Nanobody design against a bacterial DUF3850 protein

The target is a bacterial DUF3850 domain-containing protein.

Target sequence: MKKHMLKIYPEFFEAVLSGDKPFEVRDNFRRDFQKGDQVCLIEFDPYLPLVVGPNDGQSGRSIVADISYVTGFEQKEGYVVIGLKNIRAGATT

Starting nanobody, numbered sequentially rather than by an antibody scheme: QVQLVESGGGLVQPGGRLRLSCAASGFSSPPNEMQWYRQSPGTERELVAAIYFDNGATDYGDSVKGRFTISRDNAKTTVYLEMNSLKPEDTATYYCSAWGDYREYWGRGTQVTVSS

Modelled complex:
């Protein structure tokens, strides 16, 4: 069981957290997403004002979910749709 | 507290070599991946190299492929960047980052200057 760490924009973060968007579309070149793996979606806003050092745009919120399904059907080469289940808030940082 | 500390930067002549180190501490479990980024003034930060801790896979930015190598110390949470055939355009602040403990963490950076 592998854990995948991914950045997600705030709009999509809210959609996943609410249950409206129980899936992600991602490239699969190096991550090798598999059913039964875990994802951690880290909220990232590239438009947050940045002041000092390596500011990363992270709100401190995350989502943890389990991958329920993986398919490349009708996707561009190297891309997959991953289905998500057990969607829950991750630890706040 | 999670800390990432870069070292090994400096002034080097074109064609030269440098080895950067990034020591990570304070993680509750090993990070999922660690990365090197670089940034010159007035530019966006760019990915230089990445290493995934679960399978050891690596990735490189196009401008450094074949010249730079990322590696890790199996006994520590430390990654290295071996920089060969350095060019003036490699001049930048190099930053280490790590994914783990529900966020991405960044070091303060180390300066690499490639100049005759």
């Amino acid at each position: 069981m592998k854990k995948h760490m991914l950045k997600i924009y705030p709009e999509f973060f809210e959609a996943v957290l609410s249950g409206d968007k129980p899936f992600e579309v991602r490239d699969n070149f190096r991550r090798d997403f598999q059913k039964g793996d875990q994802v951690c979606l880290i909220e990232f806003d590239p438009y947050l004002p940045l002041v000092v050092g390596p500011n990363d745009g992270q709100s401190g919120r995350s989502i943890v979910a389990d991958i329920s399904y993986v398919t490349g059907f009708e996707q561009k080469e190297g891309y997959v749709v991953i289905g998500l289940k057990n969607i829950r808030a991750g630890a706040t940082t | 507290q999670v800390q990432l500390v870069e070292s090994g930067g400096g002034l080097v002549q074109p064609g030269g070599r440098l080895r950067l180190s990034c020591a990570a501490s304070g993680f509750s479990s090993p990070p999922n991946e660690m990365q090197w980024y670089r940034q010159s003034p007035g530019t966006e930060r760019e990915l230089v190299a990445a290493i995934y801790f679960d399978n050891g896979a690596t990735d490189y930015g196009d401008s450094v492929k074949g010249r730079f190598t990322i590696s890790r110390d199996n006994a520590k949470t430390t990654v290295y960047l071996e920089m060969n055939s350095l060019k003036p355009e490699d001049t930048a602040t190099y930053y280490c980052s790590a994914w783990g403990d529900y966020r991405e963490y960044w070091g303060r950076g180390t300066q690499v200057t490639v100049s005759s």

All structures here are models, and every effect on binding is predicted from them rather than measured.

What does E33Q do in the binder's CDR1 loop?

Result: Predicted affinity decreases. E33 forms a salt bridge with target R31, and with glutamine the model cannot place the binder reliably. The two side chains are similar in size, so the negative charge is probably what matters.

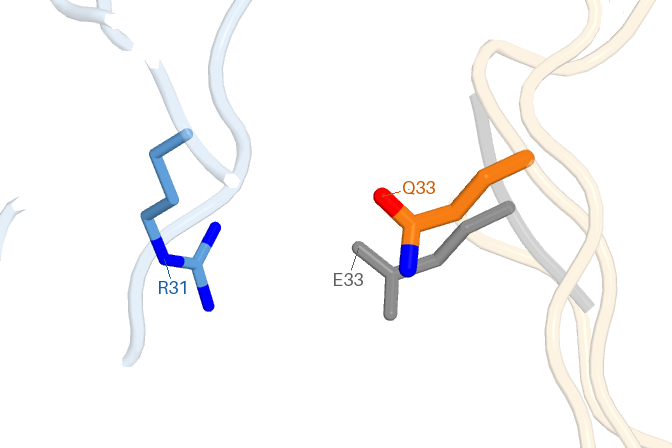
E33Q beside target R31, with the old side chain in gray, the new one in orange and target residues in blue. Dashes in these pictures mark polar contacts in a single prediction; a bond that most other predictions lack is treated as absent in the text.

How does R103W fare in CDR3?

Result: The replacement is computed to be unfavorable. Arginine lies against target Q58 and T93 and hydrogen-bonds to T93, whereas the tryptophan design settles into no dependable pose. A flexible, polar side chain may suit this spot better than a rigid ring system.

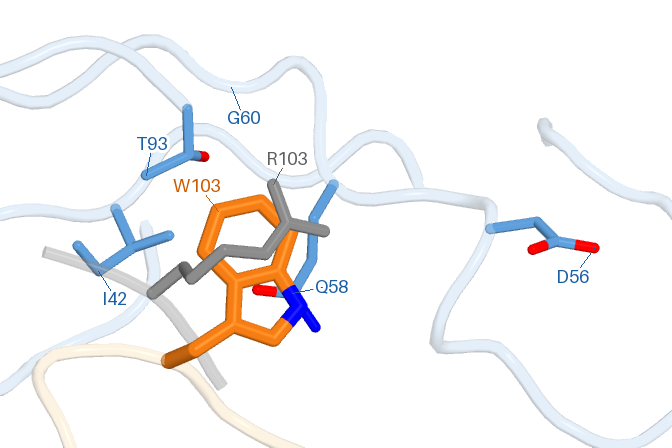
R103W with target I42, D56, Q58, G60 and T93.

What happens with W99M, also in CDR3?

Result: Predicted affinity increases greatly, and this design becomes the baseline. Tryptophan touches target M5, K7 and I42; methionine keeps M5 and I42 and trades K7 for L6. Its slim, flexible chain plausibly fits this hydrophobic patch more closely. Binder Y102 also reaches target C40 and binder N55 hydrogen-bonds to the backbone of target R30, while binder W106 leaves target P54.

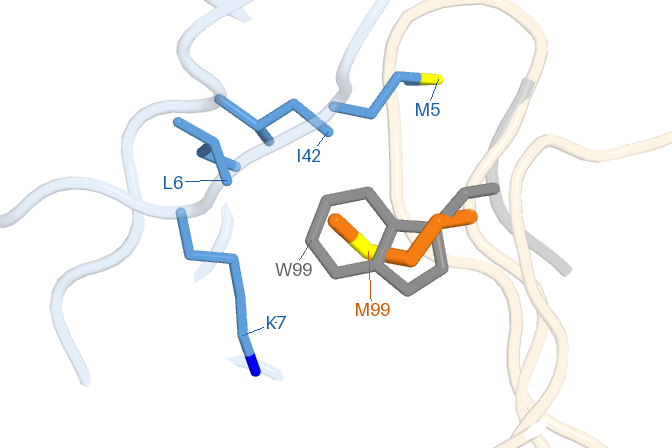
W99M with target M5, L6, K7 and I42.

What is the effect of N32E in CDR1?

Result: Predicted affinity is essentially unchanged, so N32 stays. Asparagine touches target M5 and hydrogen-bonds to the backbone of target K3. Glutamate rests against both without that bond, which suggests that the bond is dispensable and that a charge adds little here.

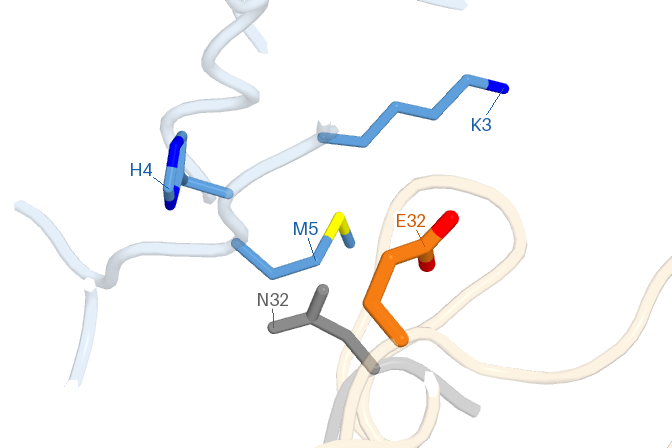
N32E with target K3, H4 and M5.

How does the interface respond to E104Y in CDR3?

Result: This step is computed to be unfavorable. Glutamate forms a salt bridge with target K7, and its backbone hydrogen-bonds to target Q58. Tyrosine keeps the backbone bond, lies against target K7, I42, E43, F44 and Q58, and hydrogen-bonds to the E43 backbone. However, the salt bridge goes and the pose shifts, drawing binder Y102 off target A91 and binder R103 off Q58. The added contacts apparently cannot repay those losses.

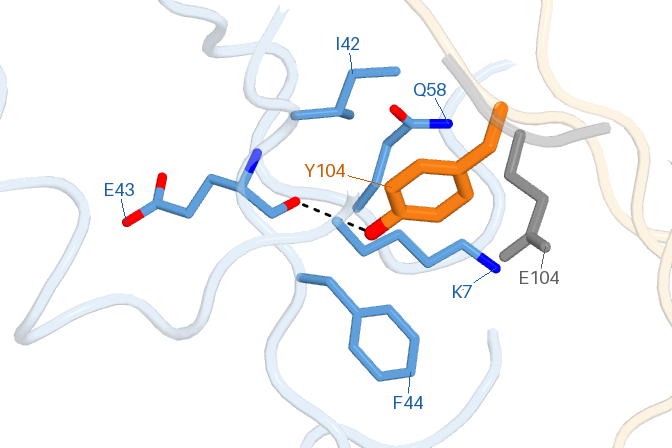
E104Y with target K7, I42, E43, F44 and Q58.

What follows from Y102Q in CDR3?

Result: Predicted affinity decreases sharply. Tyrosine sits against target C40 and A91. Glutamine touches both, adds target G90 and hydrogen-bonds to the A91 backbone, so the contacts alone do not explain the drop. A broad aromatic ring may cover this largely nonpolar surface better than an amide.

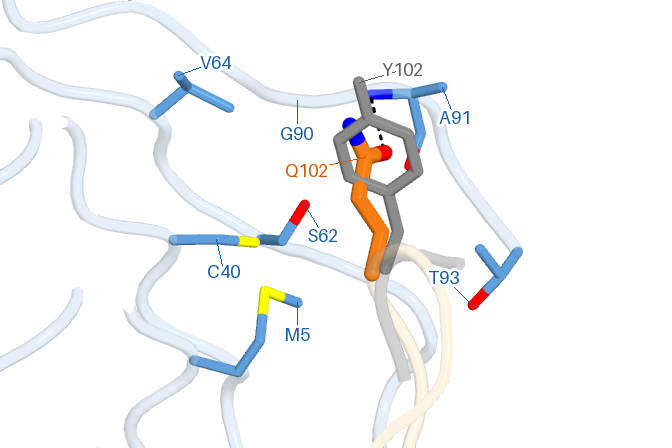
Y102Q with target M5, C40, S62, V64, G90, A91 and T93.

And E104M, back at CDR3 position 104?

Result: Predicted affinity decreases. Methionine still touches target K7 but loses the salt bridge and the backbone bond to target Q58. Binder Y37 gains a hydrogen bond to K7, while binder Y102 and R103 lose the same contacts as with E104Y. Both replacements remove the charge, pointing to a preference for an acid opposite K7.

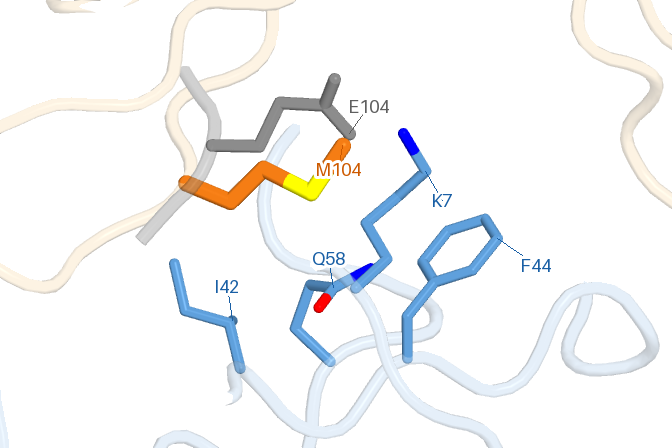
E104M with target K7, I42, F44 and Q58.

What does N32I change in CDR1?

Result: The replacement is computed to be strongly favorable and joins M99 in the baseline. Isoleucine gives up asparagine's hydrogen bond and nestles against target K3, H4 and M5. A branched hydrocarbon likely covers this strand better than either asparagine or glutamate. Nearby contacts rearrange too: binder E33 moves its salt bridge from target R31 to R30, binder A50 meets R30, and binder Y52 meets target K2. Binder D54 loses its salt bridge with K2, and binder N55 its bond to R30.

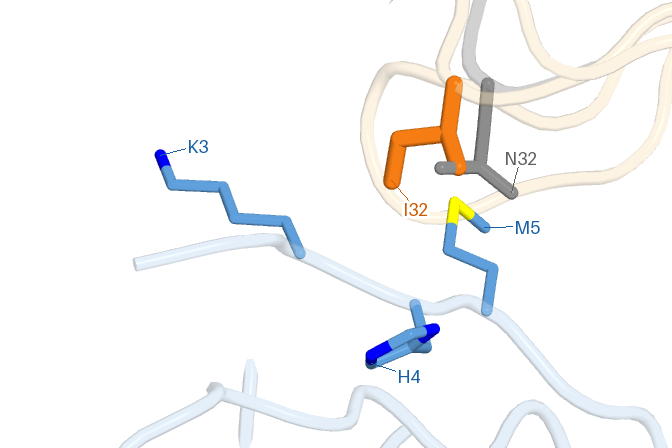
N32I with target K3, H4 and M5.

Where does D59T in CDR2 lead?

Result: The step is computed to be neutral, and D59 is kept. Aspartate forms a salt bridge with target R30 but also lies near the negatively charged target D27. Threonine simply touches R30, so losing the attraction and the repulsion together may cancel out.

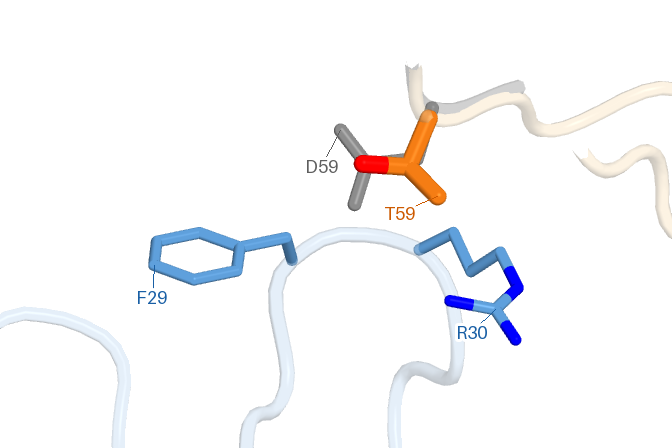
D59T with target F29 and R30.

How does D54L in CDR2 turn out?

Result: It is computed to be unfavorable. Aspartate now only grazes target K2, while leucine rests against it, and binder Y52 loses contact with both K2 and target R30. Disturbing Y52 may cost more than leucine gains beside a charged lysine.

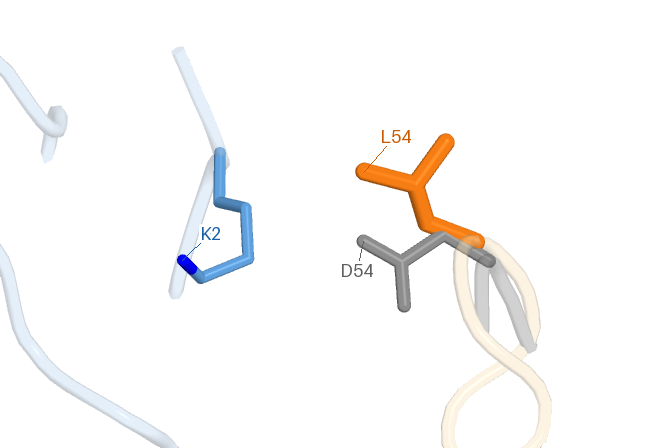
D54L with target K2.

What does Y102V do in CDR3?

Result: There is a large decrease in predicted affinity. Valine loses tyrosine's contacts with target C40 and A91 and only brushes target M5, I42 and T93. Binder I32 also comes away from target K3 and H4, and binder A50 from target R30. Taken with Y102Q, this suggests that the site needs the ring's breadth, and that hydrophobicity alone is not enough.

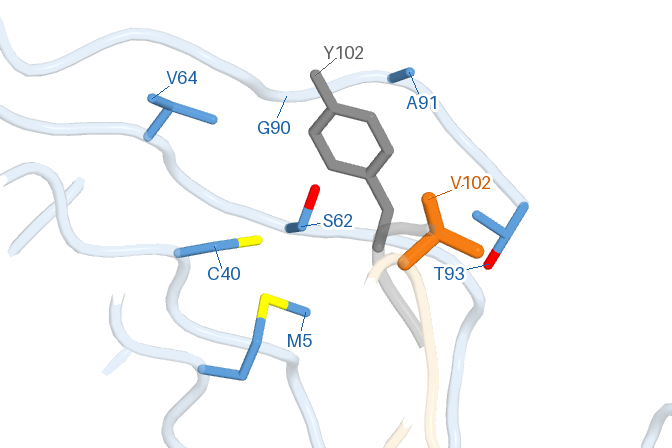
Y102V with target M5, C40, S62, V64, G90, A91 and T93.

What comes of T58A in CDR2?

Result: Predicted affinity increases, and A58 is carried into the baseline. Threonine and alanine both make only marginal contact with target R30, so direct contacts do not explain the gain. The effect may be indirect, since binder Y52 now lies against target H4, although binder D59 loses its salt bridge with R30.

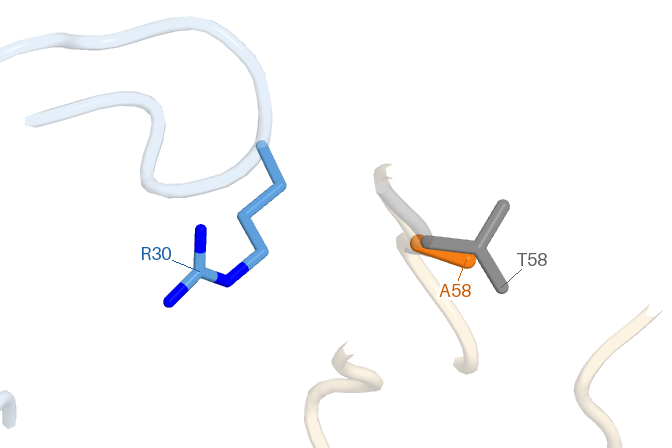
T58A with target R30.

How does D59S in CDR2 compare with this baseline?

Result: Predicted affinity holds about level, so D59 remains. Serine keeps the contact with target R30, adds a hydrogen bond to it and removes the like charge near target D27. Together with D59T, this implies that the position tolerates small polar residues, charged or not.

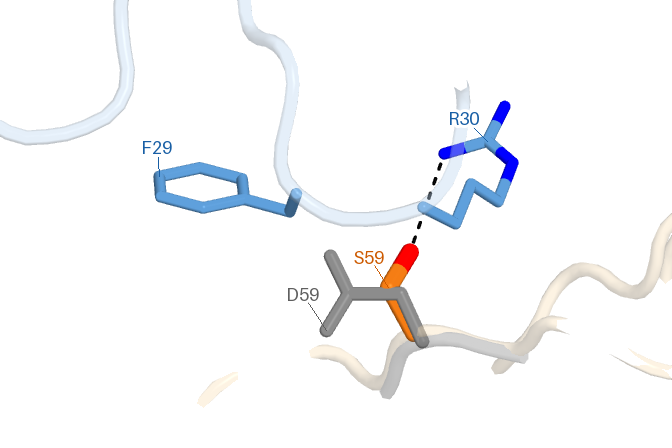
D59S with target F29 and R30.

What is the effect of Y52I in CDR2?

Result: The replacement is computed to be roughly neutral and is not kept. Tyrosine touches target K2, H4, R30 and R31 and hydrogen-bonds to H4, while isoleucine reaches only R30. Binder D59 regains its salt bridge with R30, which may offset the loss.

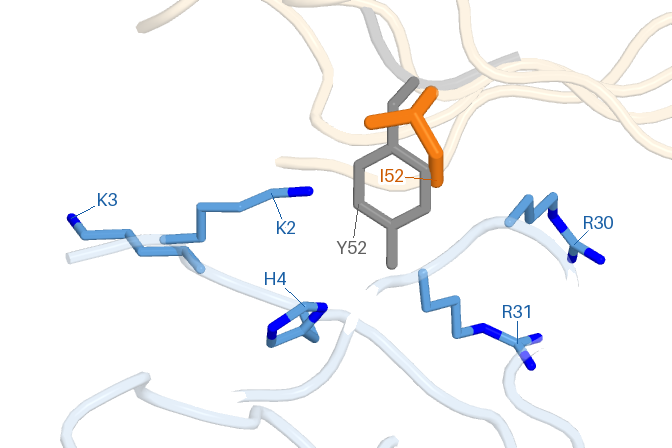
Y52I with target K2, K3, H4, R30 and R31.

And Y52F at the same position?

Result: Here predicted affinity decreases. Without the hydroxyl, the ring keeps target R30 and R31 but loses K2 and H4. Binder A50 also leaves R30, and binder E104 no longer rests against target K7. Isoleucine gives up the H4 hydrogen bond without a penalty, so that bond alone cannot explain the result; the wider changes may contribute.

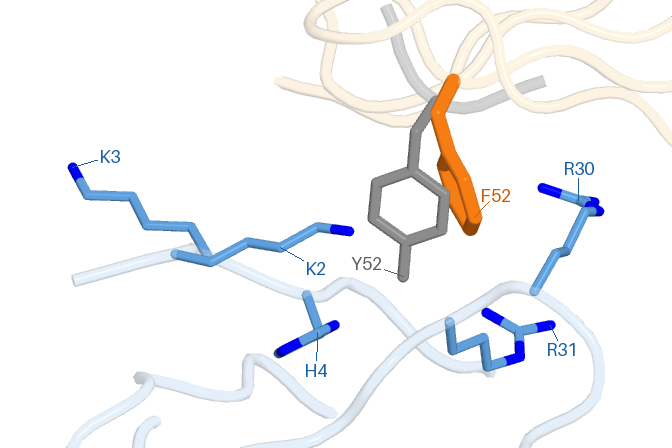
Y52F with target K2, K3, H4, R30 and R31.

What happens with A50I in CDR2?

Result: This step is computed to be unfavorable. Alanine touches target R30, but isoleucine makes no lasting contact with the target. Binder E33 switches from R30 back to target R31, and binder Y52 loses target K2 and its hydrogen bond to target H4. The extra bulk probably disrupts the arrangement around R30, even though binder D59 regains its salt bridge there.

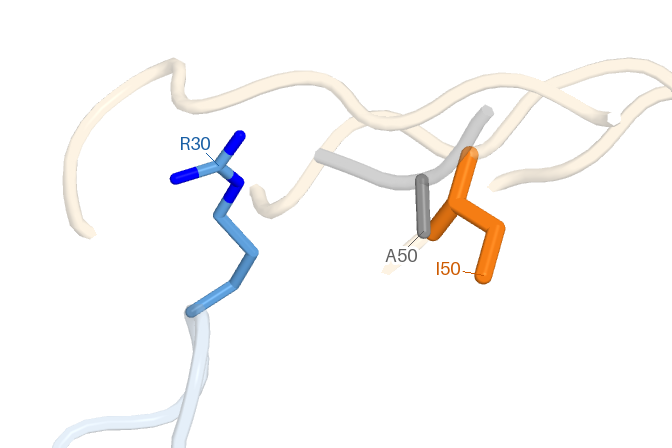
A50I with target R30.

The best design overall is W99M+N32I+T58A. Its predicted affinity is far higher than that of the starting nanobody, and its interface is modeled with confidence.

Final sequence: QVQLVESGGGLVQPGGRLRLSCAASGFSSPPIEMQWYRQSPGTERELVAAIYFDNGAADYGDSVKGRFTISRDNAKTTVYLEMNSLKPEDTATYYCSAMGDYREYWGRGTQVTVSS

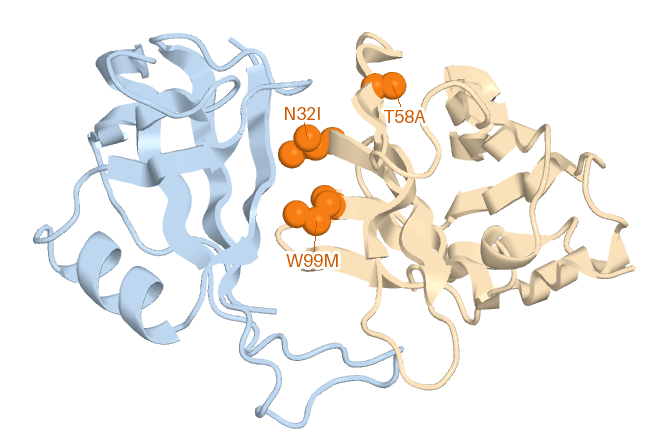
The final complex, with the target in pale blue, the binder in pale orange and the side chains that differ from the start as orange spheres.

What does this target want from a binder?

The predictions favor well-fitted hydrophobic side chains around target M5: isoleucine at binder position 32 along target K3 to M5, and methionine at 99 against target M5, L6 and I42. They also favor tyrosine at 102 over target C40 and A91, where glutamine and valine are both very costly.

Around this core, the models prefer charged binder residues: E33 facing target R30 or R31, E104 facing target K7, and R103 reaching target D56, Q58 and T93. In CDR2 they favor alanine at 50 and 58, accept aspartate, threonine or serine at 59, and accept tyrosine or isoleucine at 52.

The predictions argue against removing the charge at binder position 33 or 104, and against tryptophan at 99 or 103, isoleucine at 50, phenylalanine at 52 and leucine at 54. Extra contacts at one position do not reliably raise predicted affinity, especially when other binder residues lose theirs.